The target was a DUF2249 domain-containing protein from Rhodanobacter, possibly represented here by a single domain. Its binding site was a helical face bordered by strands and loops, and the binder was a nanobody (VHH).

Target sequence: MSANQTFHDLRAVDAAWPEYDLRQLPCPEPMQRALAVAGALAAGQAVQVLTPQKPLPLLDVLQARGLQTCVSALPDGGVCVLIRCPDHDGPTGA

Starting binder: QVQLQESGGGLVQPGGSLRLSCAASGDLSGVYAMGWYRQAPGHQRELVAVKYRHGPDEYTESVKGRFTISRDNARKMVYLQMNSLKPEDTAVYYCNAQKVDLESKPGPLYDYWGQGTQVTVSS

A model of the two together, with the target as the first chain:
């Protein structure tokens, strides 16, 4: 890919997936933004979105769209929703 | 930046068919939906069909069963097959791309539009 991204991606593959902190946004922007970042995922990619509370309507939509989700509590309040696009060629991330 | 170029519009008789094409270029990273909207004189622009990267295609009720949206990812093309055309389908049809800026957090959203192509259904 581009040479500039290569230099700055020293830990991108092994680092935490990109994190979008949506906790400070007014409704309905957190859901709109979360659906957009999730909607742009390629196979095997993931993102993390931070929301002030467990976002049940978002989770329902993501699951209906075939995306995987995992919710975990944050120590400073809110939750982290990990959103992953399955690998269509197999279950392993190889 | 995303650039969109429509083609395939024209004049057709009622009951006829047309296929609209939209060529996408530029930085398509973060594009999560592409689709077609239309605007008739004196009306607001309305959704016609959207192809999401994830999830089912979406159609406005009046075109269900007659129009089909499709995508050729290798050629970066989106198509709208329009069958059983009616005079009510007469409008300027616009290609749209919906993009999220993945590098900025918290992910600003952008819409990109083509210039539009005229579809006229008339005897």

Numbering runs sequentially along each chain, without an antibody scheme. All structures and binding effects below were computed and would need confirming by experiment.

The site centred on the target's Q32, R33 and A36 to A40, with Y20 and D21 on one flank and R65, L67 and C85 on the other. Initially, the binder's CDR1 lay against the helix, CDR2 reached toward L67, and CDR3 covered the region around Y20 and R33. Each step made one mutation in the current lead, beginning with the starting binder.

## Step 1: G30Y

Predicted affinity after G30Y stood far below that of the current lead. The binder's G30, in CDR1, had only grazed the target's A40, and the tyrosine variant could not be placed confidently on the target. The loop may have needed glycine's small size or backbone freedom. The mutation was dropped.

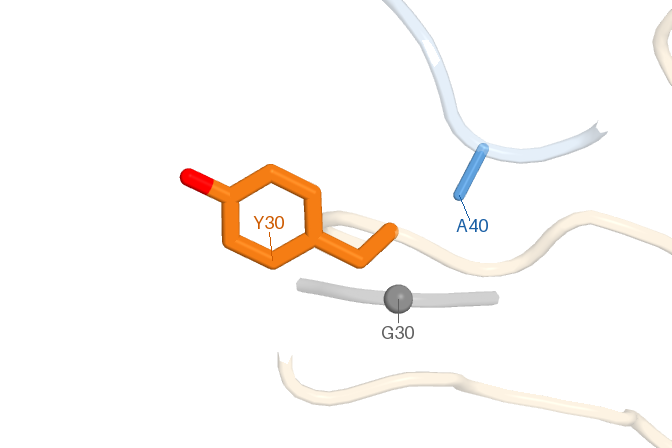
G30Y beside the target's A40, with the old side chain in gray, the new one in orange and target residues in blue. The close-ups each come from a single predicted structure, whose polar contacts are dashed; the text goes by what most predictions agree on, which may be fewer bonds.

## Step 2: G55T

Against the current lead, the G55T variant lost on predicted affinity. In CDR2, threonine turned glycine's glancing contact with the target's R65 into packing, and the binder's R53 and G107 gained hydrogen bonds to the target's G39 and R33. These gains did not explain the loss, though a branched side chain may have strained the turn. Glycine stayed.

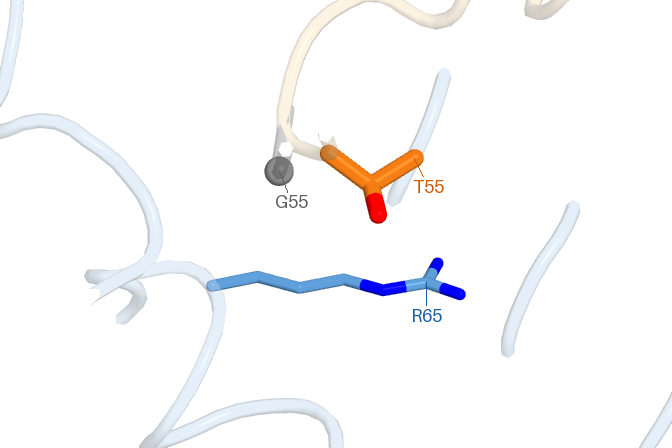
G55T with the target's R65.

## Step 3: L102R

The computed binding verdict on L102R was that it worsened. This CDR3 position kept its backbone hydrogen bond to the target's Y20 but lost leucine's packing on V37. The binder's L109 picked up the target's A36, yet a charged side chain was probably a poor replacement beside a nonpolar patch. Leucine was retained.

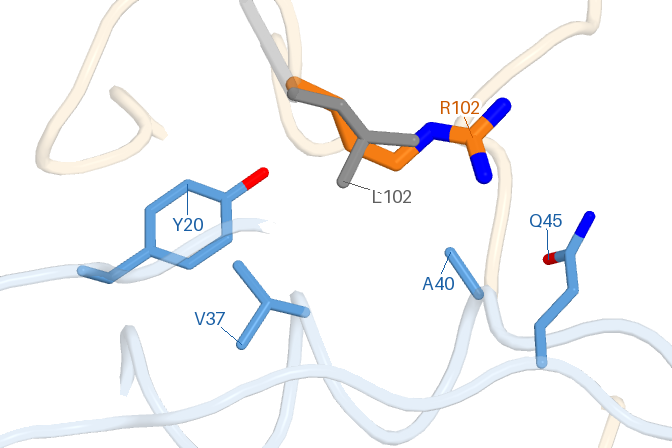
L102R with the target's Y20, V37, A40 and Q45.

## Step 4: L109F

The modelled effect of L109F was much weaker binding. The binder's L109, in CDR3, had rested on the target's Q32 and R33, whereas phenylalanine left no reliable model of the complex. A broad, rigid ring may not have fitted where leucine lay against the helix. The lead was unchanged.

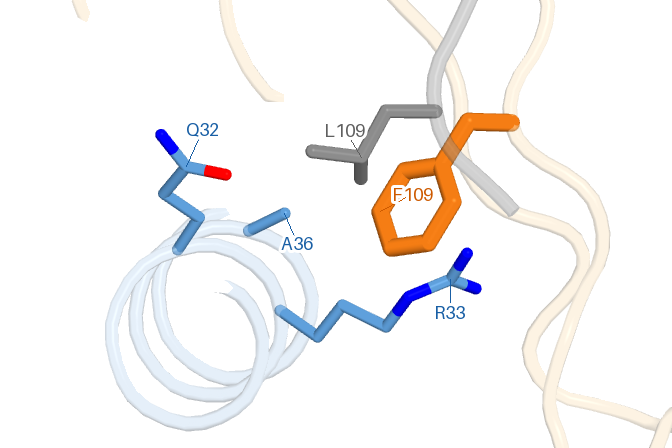
L109F with the target's Q32, R33 and A36.

## Step 5: L102P

Modelled affinity after L102P fell far below that of the current lead. Leucine had supplied packing on the target's V37 and a backbone hydrogen bond to Y20; with proline, the binding pose became uncertain. Proline lacks an amide hydrogen and restricts the backbone, either of which could have disrupted that bond. It was discarded.

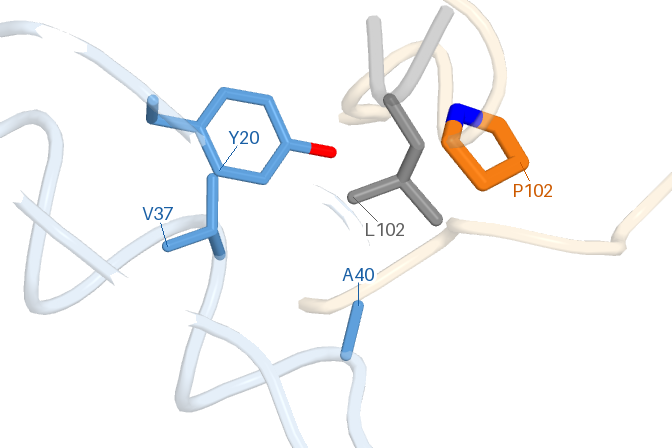
L102P with the target's Y20, V37 and A40.

## Step 6: G107E

The G107E variant lost to the current lead on predicted affinity. The binder's G107, in CDR3, had only brushed the target's Y20 and R33. Glutamate packed on Y20 and made a backbone hydrogen bond to R33, but no salt bridge. Meanwhile, the binder's L102 lost its bond to Y20, and K105 came away from the target's E19 and Y20. Accommodating the charge seemed to unsettle the loop, and the mutation was not kept.

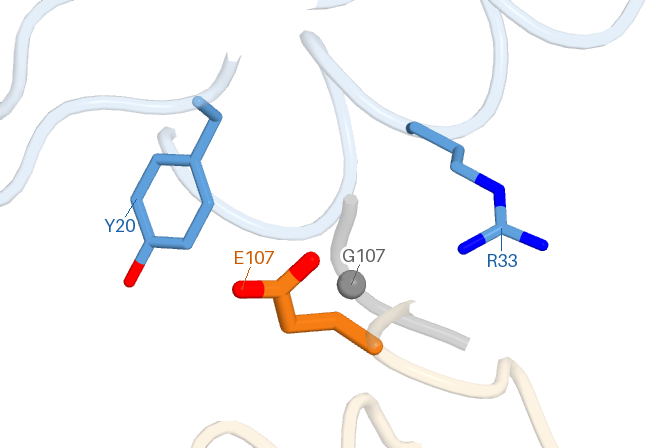
G107E with the target's Y20 and R33.

## Step 7: P106S

With P106S in the binder, the computed verdict was improved binding. Serine gave up proline's packing on the target's L25, kept the backbone hydrogen bond to R33 and added a second bond to that residue. Next door in CDR3, K105 exchanged its packing on the target's E19 and Y20 for a backbone-to-backbone bond with D21. A small, polar, less rigid residue probably let the loop pair better with the target. This variant became the current lead.

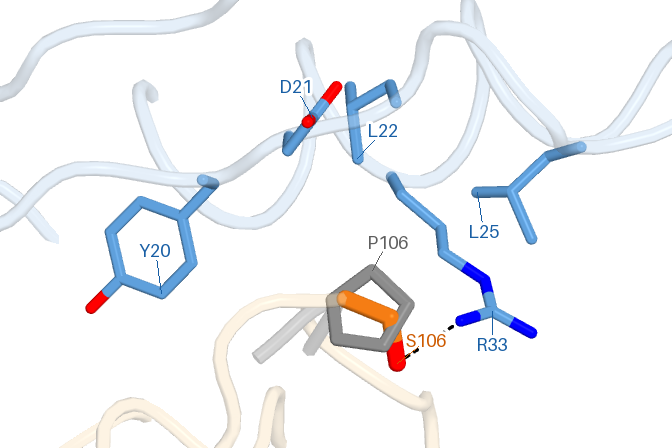
P106S with the target's Y20, D21, L22, L25 and R33.

## Step 8: L109F

The expected effect of L109F, now alongside S106, was again much weaker binding. Leucine's packing on the target's Q32 and R33 once more gave way to a complex with no dependable pose. The repeat suggested a poor fit for the ring with either residue at binder position 106. Leucine stayed.

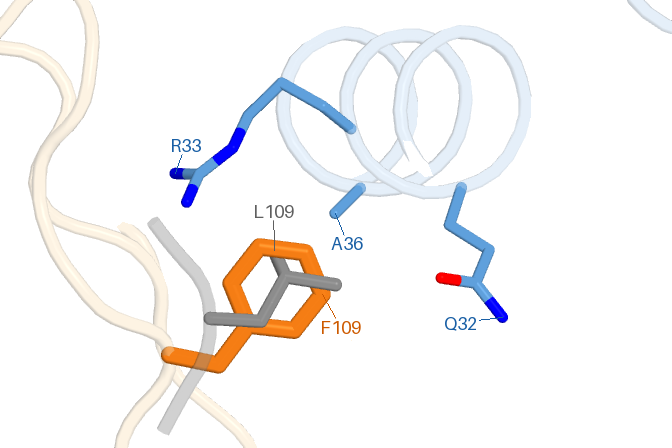
L109F with the target's Q32, R33 and A36.

## Step 9: V100Y

Predicted affinity after V100Y stood below that of the current lead. Tyrosine kept this CDR3 valine's contacts with the target's A36 and V37 and also reached Y20. Elsewhere, CDR2 gained contacts with the target's R65, but the binder's Y32 and R53 both lost A40, and R53 also lost G39. The larger residue may have tilted the binder away from that end of the helix. It was not carried forward.

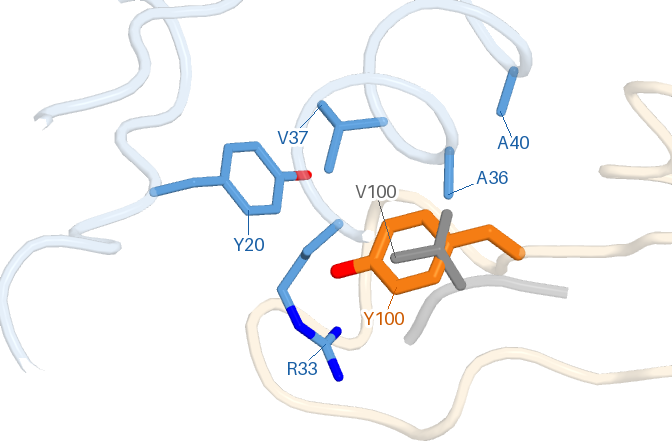
V100Y with the target's Y20, R33, A36, V37 and A40.

## Step 10: H54D

Against the current lead, the H54D variant lost heavily on predicted affinity. The binder's H54, in CDR2, had packed on the target's G39 and L67 and hydrogen-bonded to the backbone of L41. No convincing pose emerged with aspartate, which was probably too short and too charged for this largely nonpolar spot. Histidine was kept.

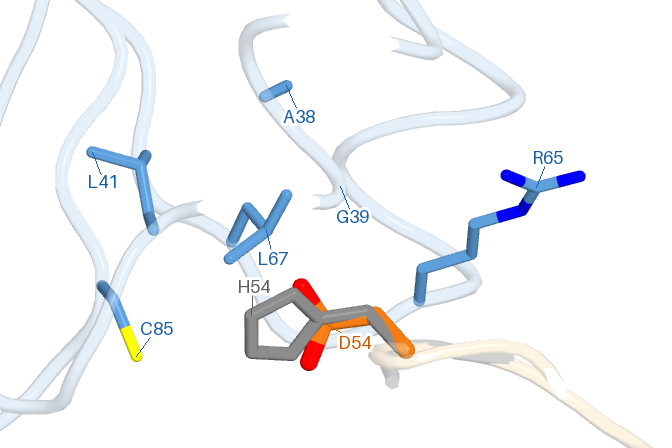
H54D, laid onto the earlier design's pose, with the target's A38, G39, L41, R65, L67 and C85.

## Step 11: K105D

For K105D, the computed binding verdict was steady. Lysine and aspartate made the same backbone-to-backbone hydrogen bond with the target's D21. A contact that did not use the side chain would explain why reversing the charge mattered so little. The lead kept lysine.

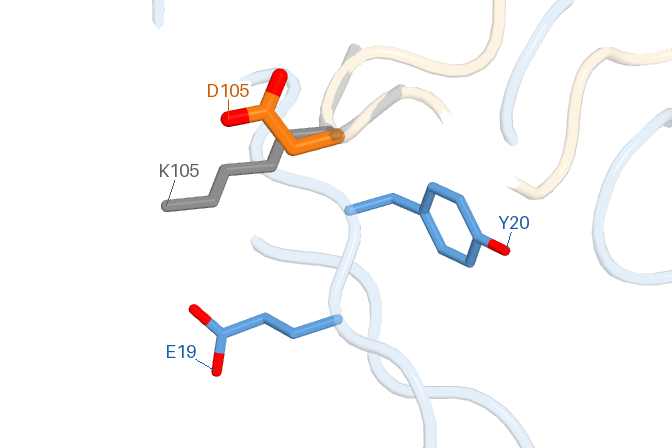
K105D with the target's E19 and Y20.

## Step 12: G107L

The predicted effect of G107L was stronger binding. Where the binder's glycine had made little contact, leucine packed on the target's Y20, L22, R33 and V37. This came at the cost of V100's contact with V37, K105's bond to D21 and S106's second bond to R33. Filling a mostly hydrophobic recess apparently outweighed those losses, and suited it better than glutamate had. The variant took over as the current lead.

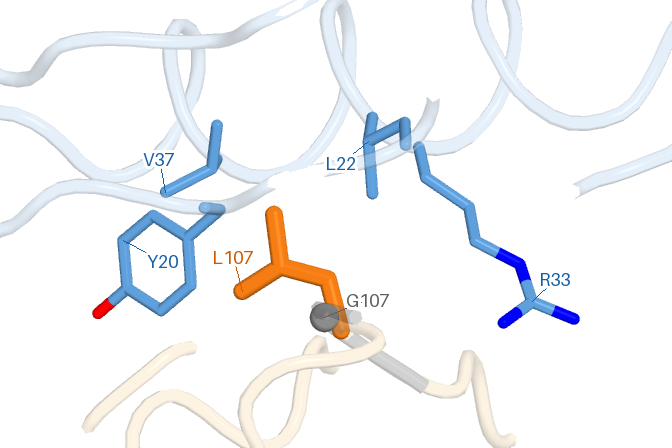
G107L with the target's Y20, L22, R33 and V37.

## Step 13: G55A

Modelled affinity after G55A rose above that of the current lead. Alanine packed on the target's R65, which glycine had only skimmed. The binder's K105 regained its backbone bond with D21, while R53 lost contact with A40. Threonine had also reached R65, in an earlier lead, so alanine's advantage may have lain in adding contact without a bulky branch. G55A was carried forward.

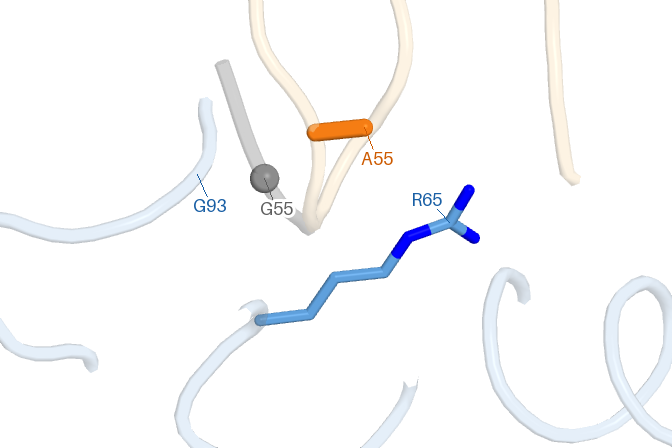
G55A with the target's R65 and G93.

## Step 14: E103R

The E103R variant tied with the current lead on predicted affinity. Neither glutamate nor arginine at this CDR3 position made a lasting contact with the target, which probably explained the indifference to charge. Glutamate remained.

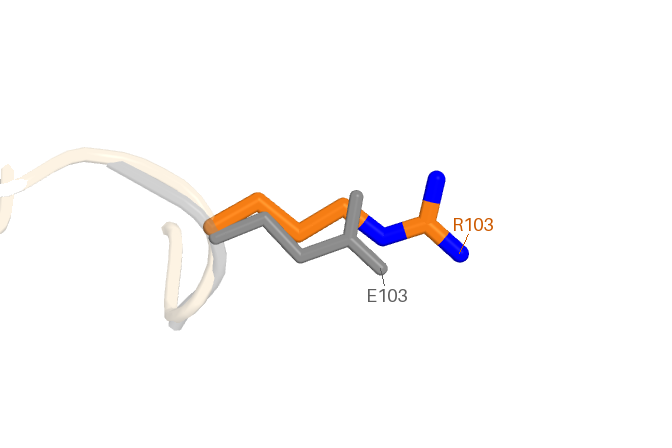
E103R, with no target residue close enough to be drawn.

## Step 15: G30V

The computed verdict on G30V was that binding worsened sharply. Valine, like glycine, hardly touched the target's A40, and the only other change was new packing of the binder's L102 on Y20. The contacts did not account for the drop. Together with G30Y, it suggested that CDR1 depended on glycine for its shape, and glycine stayed.

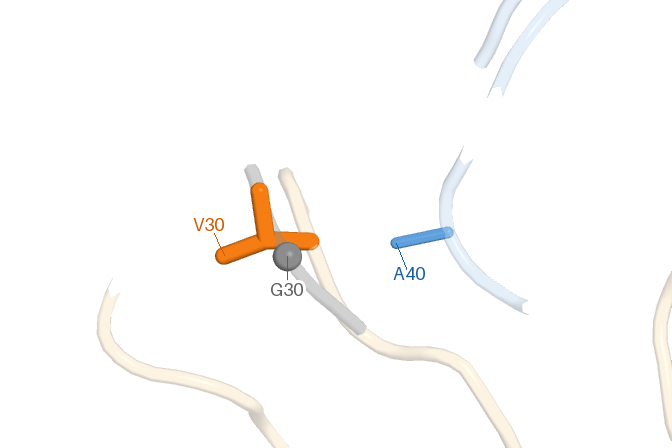
G30V with the target's A40.

## Step 16: H54Y

H54Y was expected to make binding neither stronger nor weaker. Tyrosine preserved histidine's packing on the target's G39 and L67 and its hydrogen bond to the L41 backbone, and added packing on A38, L41, R65, C85 and P91. The wider footprint brought no predicted benefit, so a ring able to hydrogen-bond may have been all this position needed. The lead kept histidine.

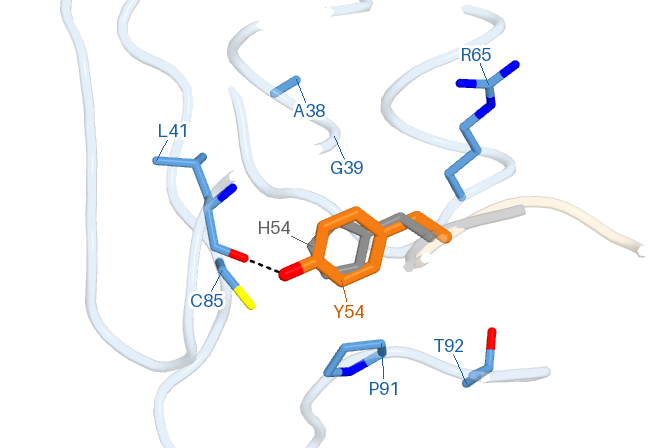
H54Y with the target's A38, G39, L41, R65, C85, P91 and T92.

## Step 17: K105N

Predicted affinity after K105N stood level with that of the current lead. In place of lysine's backbone pairing with the target's D21, asparagine hydrogen-bonded to the D21 backbone and packed on that residue. As with aspartate, keeping the link seemed to matter more than side-chain identity. The mutation was not adopted.

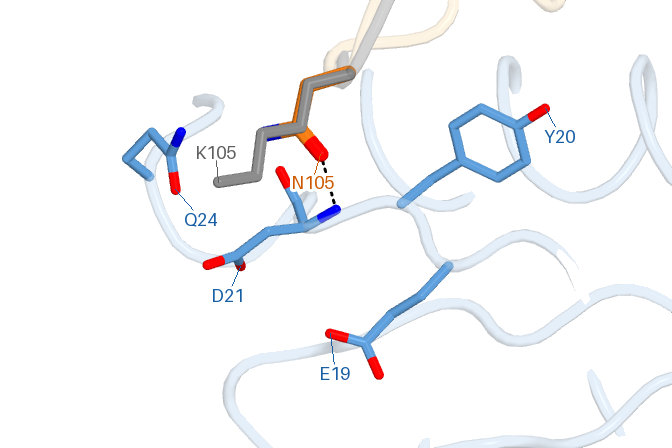
K105N with the target's E19, Y20, D21 and Q24.

## Step 18: L102I

Against the current lead, the L102I variant tied on predicted affinity. Isoleucine held the backbone hydrogen bond to the target's Y20, although the binder's K105 lost its bond to D21. Unlike arginine or proline, it conserved both the aliphatic character and the ordinary backbone of leucine, which probably explained the tolerance. Leucine was retained.

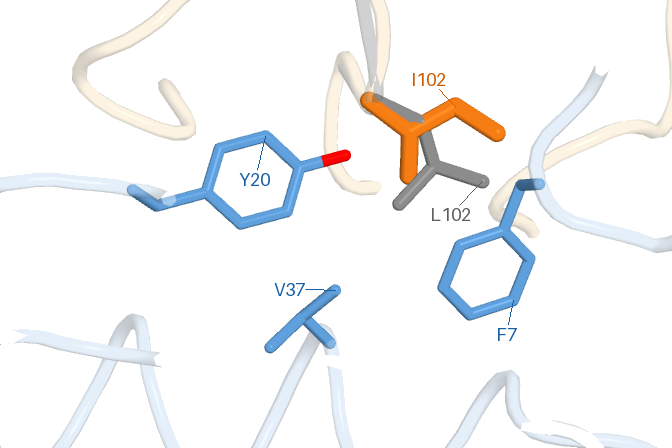
L102I with the target's F7, Y20 and V37.

## Final design and what the target wants

The best design carried P106S, G107L and G55A. It was predicted to bind far better than the starting binder, with a confidently modelled interface.

Final binder: QVQLQESGGGLVQPGGSLRLSCAASGDLSGVYAMGWYRQAPGHQRELVAVKYRHAPDEYTESVKGRFTISRDNARKMVYLQMNSLKPEDTAVYYCNAQKVDLESKSLPLYDYWGQGTQVTVSS

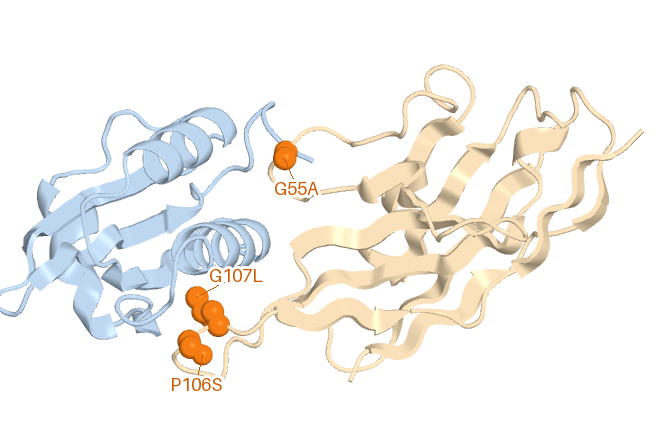
The whole final complex, with the target in pale blue, the binder in pale orange and the side chains that differ from the start as orange spheres.

The predictions favored moderately sized aliphatic side chains in CDR3: V100 on the target's A36 and V37, L107 among Y20, L22, R33 and V37, and L109 on Q32, R33 and A36. Backbone hydrogen bonds held the same loop, from binder positions 102, 105 and 106 to the target's Y20, D21 and R33, respectively. Leucine or isoleucine suited 102 and serine suited 106, while 103 and 105 tolerated charge reversal.

In the other loops, the binder's Y32 lay on the target's A36, G39 and A40 but was never varied. The models favored glycine at binder position 30, histidine or tyrosine at 54 to cover the target's G39 and L67 and bond to the L41 backbone, and alanine at 55 against R65.

On these predictions, the things to avoid in the binder were bulky residues at 30, threonine at 55, aromatic rings at 100 and 109, proline at 102, and the charged residues tried at 54, 102 and 107. Extra contacts alone did not reliably raise predicted affinity; the size and chemistry of each side chain had to suit its spot.